Scientist: This site on a Micrococcaceae RNA polymerase sigma factor mixes greasy helical surfaces with charged side chains. How can a minibinder cover the former while accommodating the latter?

The target is: MVRMLPDDALTRAQQGDPAGFEWIYSQLSPLVLGYFSGRGAEDPEGLTQEVFLTVFTKVTSLQGGPGALRTFVFSVAHARWVDEVRRKARGPVLTGYEPETDSRTSASAESVALDRFGEGNVEELLAALKDEHREVLLLRIVAGLTLEQVGDVMDRSTGSIKQLQRRGLLRLKELVELNQKEAS

The starting binder is: MASIDFSGMTRNERIIAVIRLVLGLLPPDPDEDEDEEEYEDLIDFILFVARYLLRVALGLPPDEKLEEAREAYEKYEDYAEELDRLLREAVA

Modelled complex:
């Protein structure tokens, strides 16, 4: 009773059983959160919640079992990220930076500690990848999708995904080698 | 496999260790005479190992394909000593 298989959870969710959806959320939400964090989202938790609201609404029409579910979830995540990028590109007009209250001092101390322990190095490596290279690597490694499933999410052929993956890995290798040279 | 030990590492150090492992395992590009399918199978294995190790390093729930990973990893047993060496270098 405690353990639920992926096929059983999907079937229950499709029948309106909340336990099915709760199991799906528990298994996939950490991966979606990791995806948005790897994309550099300002509010990865909020975007993750938006993804699962959409998934909950549409799970009854899904075909293809647990592999199709994972692909569908990350198609929704991809679309939400595209929308987030468009929202952020809307206004170049900033009111200008103003020194603000010290409310971020506590949060700043935690942010500085994370940066000092190399959080910025991981974030810098990911940010230095071209957008499509970073997307392929996140979907392959964090989401665990096959080349074909990544192609479905990104609307690209399997051959195109292979090339994006290869270029992304080569670029990552170059960046890591540069960091090692500068640290010596 | 038990030689991989993330204890004592920060979250970022664990992620960097996995990245360095993946990069150190990458085969050279196949030349015209080599089987591209065999190259892609090795890349798929390396990325699957990377995904497995990343989940272990971050304490994420197990993948439903864990048993397949163990079998595939044993197929590439010759990588075991190299994986251990690369992980130790990533920690240093």
């Amino acid at each position: 009773m405690v353990r639920m298989l992926p096929d059983d959870a999907l079937t229950r969710a499709q029948q309106g059983d909340p336990a099915g959806f709760e199991w799906i959320y528990s298994q996939l939400s950490p991966l979606v959160l990791g995806y948005f964090s790897g994309r550099g989202a300002e509010d990865p938790e909020g975007l993750t919640q938006e993804v699962f609201l959409t998934v909950f609404t549409k799970v009854t029409s899904l075909q293809g079992g647990p592999g199709a579910l994972r692909t569908f979830v990350f198609s929704v995540a991809h679309a939400r990220w595209v929308d987030e990028v468009r929202r952020k590109a809307r206004g170049p007009v900033l009111t200008g930076y103003e020194p603000e209250t010290d409310s971020r001092t506590s949060a700043s101390a935690e942010s500085v500690a994370l940066d000092r322990f190399g959080e910025g190095n991981v974030e810098e490596l990911l940010a230095a990848l071209k957008d499509e290279h970073r997307e392929v690597l996140l979907l392959r490694i964090v989401a665990g999708l096959t080349l074909e499933q990544v192609g479905d999410v990104m609307d690209r052929s399997t051959g195109s995904i292979k090339q994006l993956q290869r270029r992304g890995l080569l670029r990552l290798k170059e960046l890591v080698e540069l960091n090692q040279k500068e640290a010596s | 496999m038990a030689s991989i030990d993330f204890s004592g590492m920060t979250r970022n150090e664990r992620i960097i260790a996995v990245i360095r492992l993946v990069l150190g395992l990458l085969p050279p590009d196949p030349d015209e005479d080599e089987d591209e399918e065999e190259y892609e199978d090795l890349i798929d294995f390396i990325l699957f190992v990377a995904r497995y190790l990343l989940r272990v390093a971050l304490g994420l729930p197990p993948d439903e394909k864990l048993e397949e990973a163990r079998e595939a990893y044993e197929k590439y047993e010759d990588y075991a000593e190299e994986l251990d060496r690369l992980l130790r270098e990533a920690v240093a």

Colleague: All structures and binding effects here are computed, not measured. Initially, the binder's first helix lies against target Val122 and Leu172, and its second against Ile141.

Scientist: Does p.Asp29Glu/p.Leu54Val weaken or strengthen the grip?

Colleague: It strengthens the predicted grip, becoming the working design. Binder loop residue 29 loses its salt bridge to target Arg166. On helix two, Leu54 only grazes target Ile141 and Val142, whereas the smaller valine nestles against Val122. The binder also repositions, so neither replacement earns individual credit.

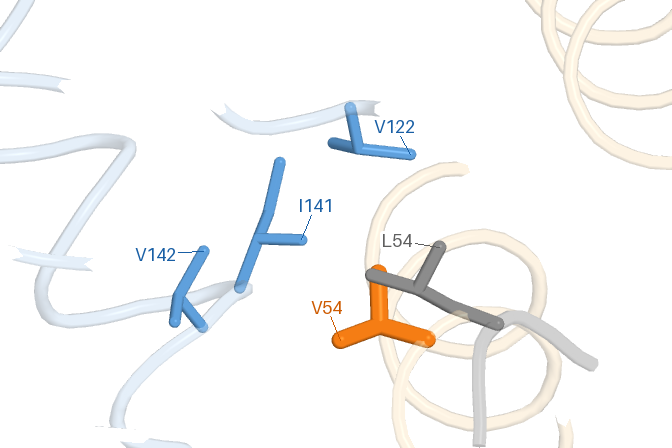
Replacement p.Leu54Val near target Val122, Ile141 and Val142, with the old side chain gray, the new orange and target residues blue. Each close-up shows one of several predicted models, with close polar atoms joined by dashes; the description keeps to bonds found in a majority of the models.

Scientist: Does p.Arg20Phe/p.Leu26Ile improve affinity?

Colleague: No, predicted affinity drops sharply. On helix one, Arg20 touches target Phe117 and Val176, but phenylalanine finds no lasting partner. In the loop, Ile26 keeps target Leu169 while losing Leu170 and a backbone hydrogen bond to Lys173. Branching nearer the backbone may fit poorly there.

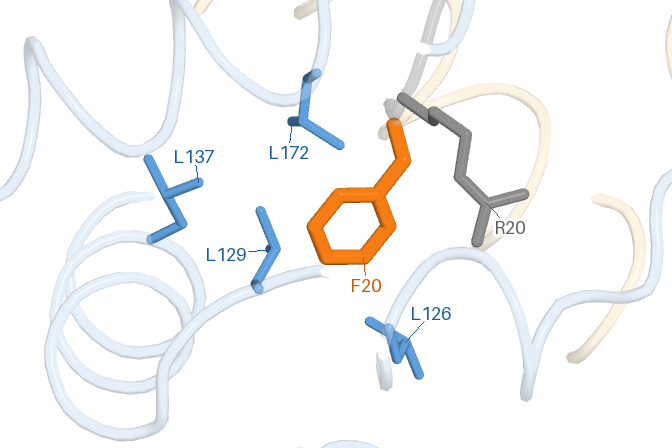
Replacement p.Arg20Phe, with the old binder overlaid on the new pose, near target Leu126, Leu129, Leu137 and Leu172.

Scientist: Is p.Ile15Arg/p.Leu47Phe likely to gain or lose affinity?

Colleague: It is predicted to lose heavily. Helix one's Arg15 gives up isoleucine's faint contact with target Val122. Helix two's Phe47 retains target Ile141, Gln165 and Leu169 and adds Leu137 and Arg140, yet the binder moves. Touching more need not mean fitting better.

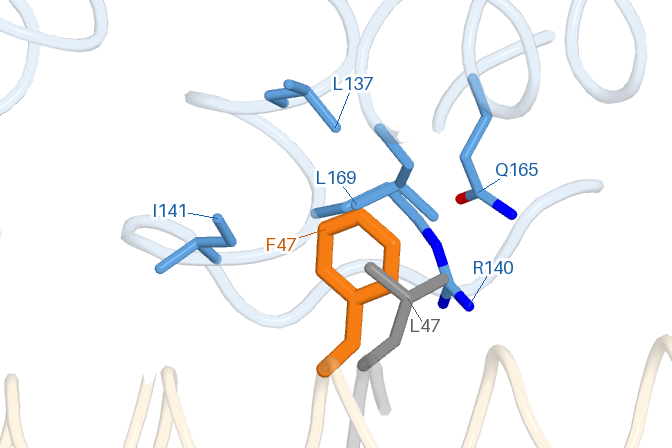
Replacement p.Leu47Phe amid target Leu137, Arg140, Ile141, Gln165 and Leu169.

Scientist: What does p.Arg20Leu/p.Arg51Asp do to the grip?

Colleague: It greatly weakens the modelled grip. Binder Leu20 trades target Phe117 and Val176 for Val122. On helix two, Asp51 removes a like-charge encounter with target Arg140, but loses Ile141 and touches only Gly144. Arginine's long carbon stem may matter more than the repulsion.

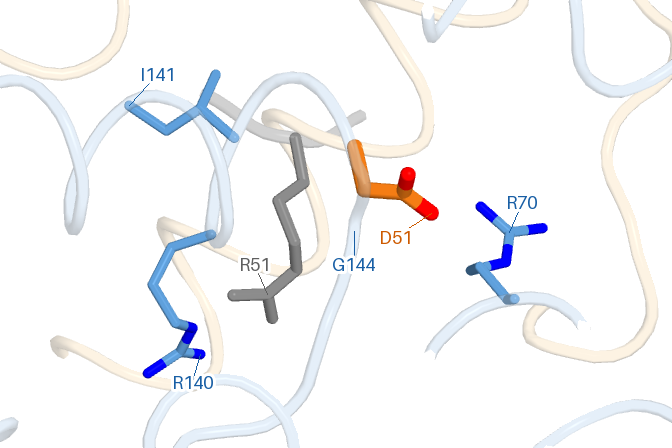
Replacement p.Arg51Asp near target Arg70, Arg140, Ile141 and Gly144.

Scientist: Does affinity improve with p.Gly24Arg/p.Ala50Ile?

Colleague: Yes, predicted affinity improves, and both replacements join the working design. Helix one's Gly24 merely skims target Lys173, while arginine reaches Glu177 to form a salt bridge. Binder residue 50 still meets target Ile141, now with a larger hydrophobic side chain. Either could help, as could the accompanying repositioning.

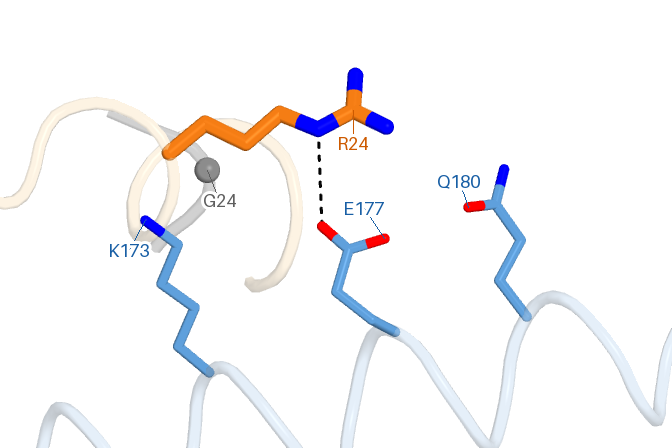
Replacement p.Gly24Arg near target Lys173, Glu177 and Gln180.

Scientist: Should the candidate p.Glu40Asp/p.Arg55Phe gain or lose affinity?

Colleague: It is expected to gain, and becomes the working design. On helix two, the shorter Asp40 preserves the salt bridge to target Lys162. Residue 55 exchanges a hydrogen bond to target Val142's backbone for contact with Leu31, a plausible partner for an aromatic ring. Binder Asp63 and Lys65 also engage target Arg70.

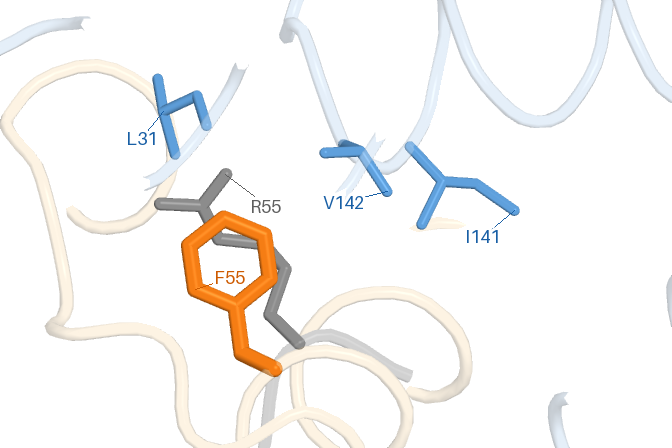
Replacement p.Arg55Phe near target Leu31, Ile141 and Val142.

Scientist: Does p.Ile15Leu/p.Leu23Gly tighten or loosen the grip?

Colleague: It loosens the predicted grip greatly. Binder Leu15 sits more fully against target Val122. However, helix one's Leu23 covers target Leu169, Leu172 and Lys173, and glycine only brushes Lys173. Removing that side chain probably leaves a gap and makes the helix less stable.

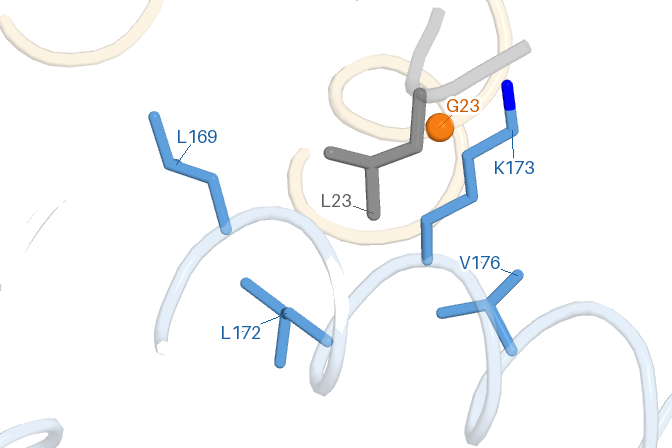
Replacement p.Leu23Gly near target Leu169, Leu172, Lys173 and Val176.

Scientist: Does p.Ile15Leu/p.Ile19Leu raise affinity?

Colleague: No, computed affinity falls steeply. Binder Leu15 loses its light touch on target Val122. Nearby, Leu19 meets target Val176 more fully than isoleucine does, while binder Ile16 loses it. These small contact changes hardly explain such a fall.

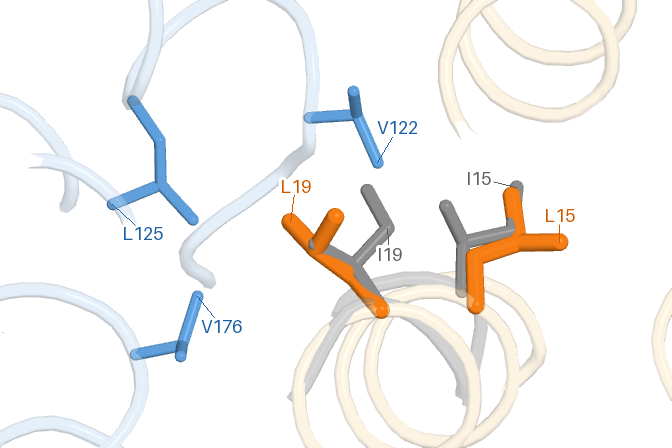
Replacements p.Ile15Leu/p.Ile19Leu near target Val122, Leu125 and Val176.

Scientist: Would you expect a gain or loss from p.Ile16Leu/p.Phe48Asp?

Colleague: A loss is predicted. Helix one's Leu16 keeps target Gly120, Asn121 and Val122 but misses Val176, suggesting that isoleucine's shape spans them better. Binder residue 48 has no persistent target partner either way, so any effect there is probably indirect.

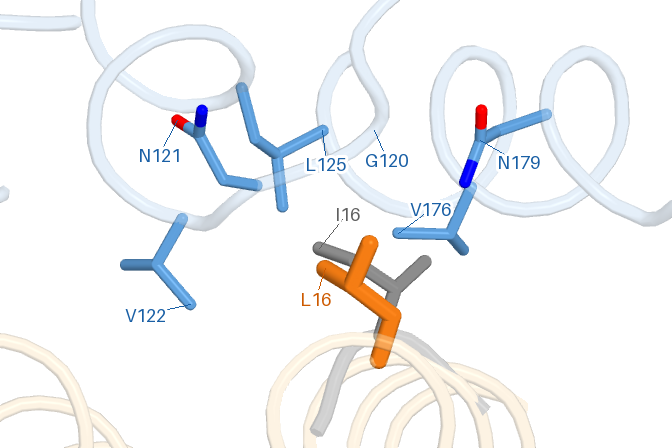
Replacement p.Ile16Leu near target Gly120, Asn121, Val122 and Val176.

Scientist: How does the grip respond to p.Ile15Leu/p.Lys65Met?

Colleague: It is much weaker in the model. Binder Leu15 leans on target Val122, but neighbouring Ile16 again loses Val176. On helix three, Met65 gives up lysine's contact with target Arg70. Leu15 recurs in large losses whether or not it reaches Val122, making it suspect.

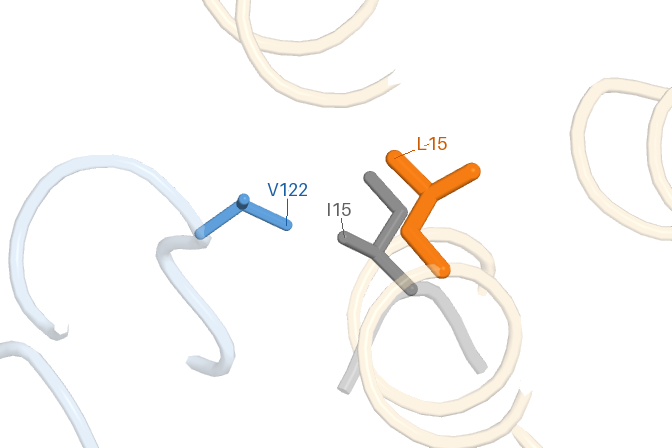
Replacement p.Ile15Leu beside target Val122.

Scientist: Is affinity better with p.Ile16Leu/p.Glu68Arg?

Colleague: No, predicted affinity drops. Binder Leu16 again misses target Val176, and binder Arg24's salt bridge to Glu177 disappears. Helix three's residue 68 makes no stable target contact with either charge. The repeated loss points toward Leu16 without isolating it.

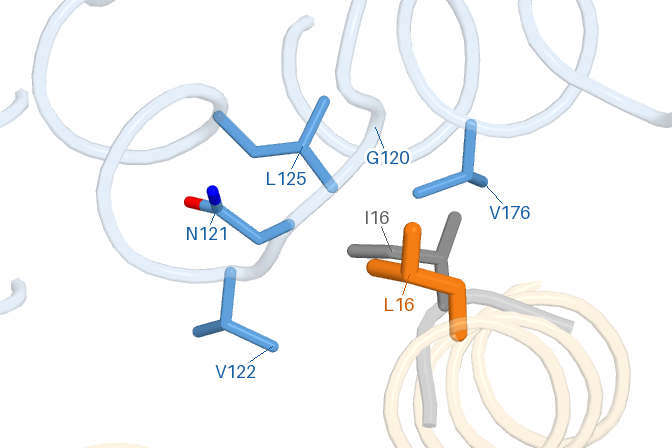
Replacement p.Ile16Leu beside target Gly120, Asn121, Val122, Leu125 and Val176.

Scientist: Is p.Leu23Gly/p.Glu68Arg likely to gain or lose?

Colleague: A large affinity loss is predicted. Binder Gly23 again abandons target Leu169 and Leu172, the binder resettles, and Arg68 still has no partner. Since Arg68 also appears in a milder loss, the missing leucine is the likelier cause.

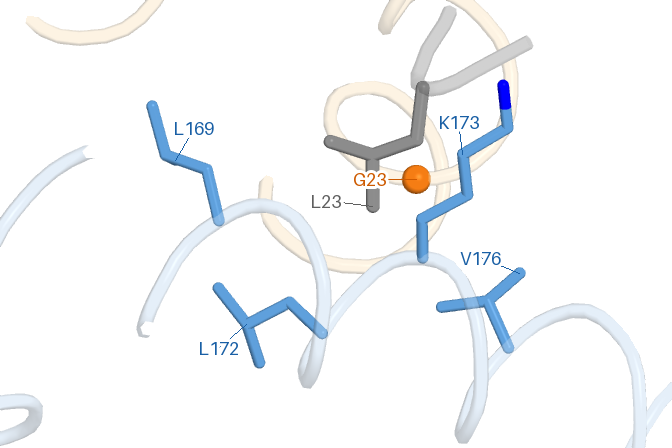
Replacement p.Leu23Gly beside target Leu169, Leu172, Lys173 and Val176.

Scientist: Does p.Ile19Leu/p.Lys65Met strengthen or weaken the grip?

Colleague: It weakens the predicted grip. Binder Leu19 again takes over target Val176 from Ile16. Binder Met65 loses target Arg70, as does Asp63. Each replacement fares worse when paired with Leu15, deepening that suspicion.

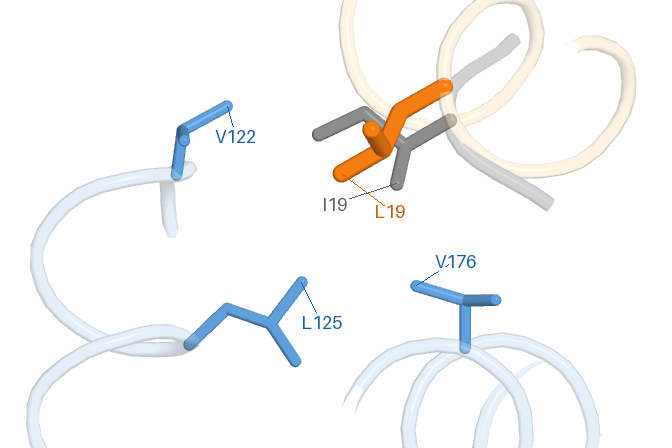
Replacement p.Ile19Leu near target Val122, Leu125 and Val176.

Scientist: Does p.Arg24Ala/p.Asp63Ala improve affinity?

Colleague: No, modelled affinity declines. Binder Ala24 loses arginine's salt bridge to target Glu177 and hydrogen bond to Gln180. In the second loop, Ala63 loses the salt bridge to target Arg70. Alanine can supply none of these bonds, though their separate worth is unresolved.

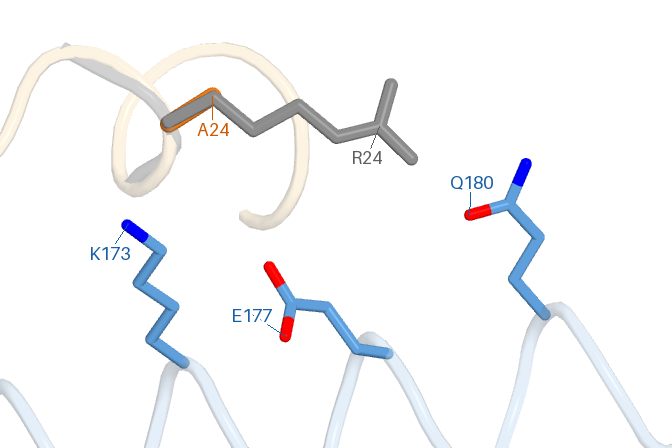
Replacement p.Arg24Ala near target Lys173, Glu177 and Gln180.

Scientist: Gain or loss for p.Arg20Ser/p.Lys65Tyr?

Colleague: Affinity is expected to fall. Binder Ser20 still touches target Val176 and hydrogen-bonds to Gln180, but loses Glu177 and the bond to Val176's backbone, perhaps for lack of reach. Binder Tyr65, like methionine, loses target Arg70.

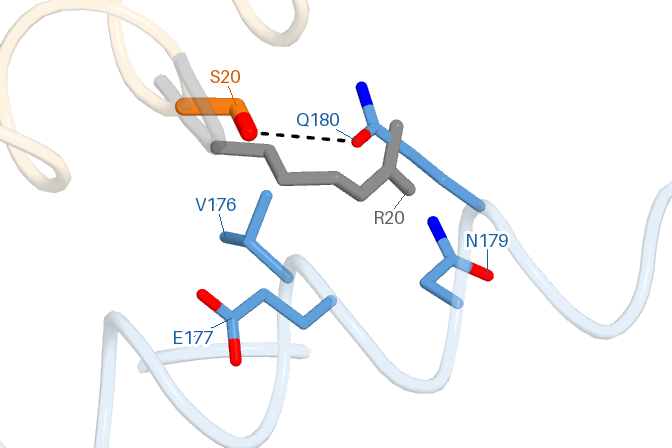
Replacement p.Arg20Ser near target Val176, Glu177, Asn179 and Gln180.

Scientist: Is the grip stronger or weaker with p.Glu13Lys/p.Leu58Ile?

Colleague: Weaker, by prediction. Helix one's residue 13 goes from grazing target Glu119 to grazing Gly118, forming no salt bridge. Helix two's residue 58 keeps target Glu123. Binder Leu23 loses target Leu169 and Lys65 loses Arg70, but the replaced residues' own contacts explain little.

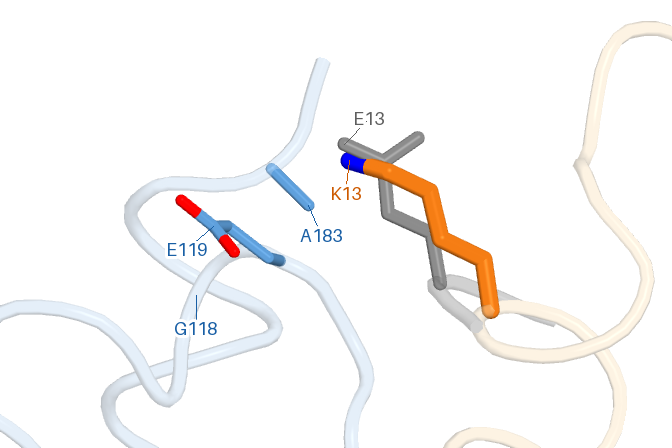
Replacement p.Glu13Lys near target Gly118, Glu119 and Ala183.

Scientist: Which design is best overall?

Colleague: The one carrying p.Gly24Arg/p.Asp29Glu/p.Glu40Asp/p.Ala50Ile/p.Leu54Val/p.Arg55Phe. Its predicted binding is far better than the starting binder's, with a confidently modelled interface.

Its sequence is: MASIDFSGMTRNERIIAVIRLVLRLLPPEPDEDEDEEEYDDLIDFILFVIRYLVFVALGLPPDEKLEEAREAYEKYEDYAEELDRLLREAVA

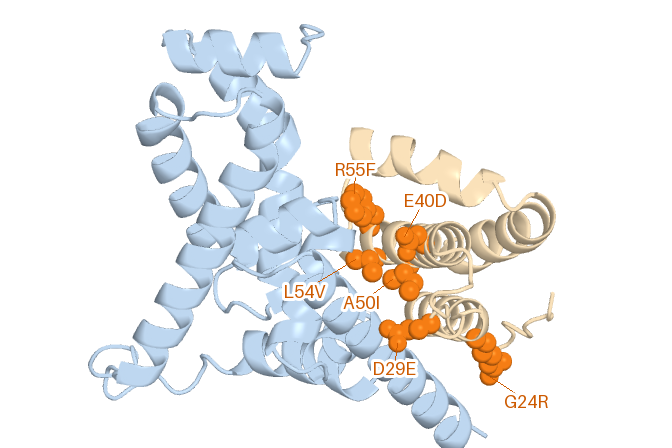
The final complex, with the target pale blue, the binder pale orange and side chains differing from the start as orange spheres.

Scientist: What does this target want from a binder?

Colleague: The predictions favor well-fitted hydrophobic side chains: binder Ile16 spanning target Val122 and Val176, Leu23 and Leu26 over the Leu169 patch, Leu47 and Val54 against Ile141, and Phe55 against Leu31. Around these, they favor long arginines at binder positions 20 and 24 reaching target Glu177 and Gln180, Arg51 alongside Ile141, and binder acids Asp40, Asp44 and Asp63 facing target Lys162, Arg140 and Arg70 respectively.

Replacements come in pairs, so individual preferences remain inferences. Still, the predictions argue against glycine at binder position 23, replacing those arginines or Lys65, and treating leucine as interchangeable with isoleucine, especially at positions 15 and 16.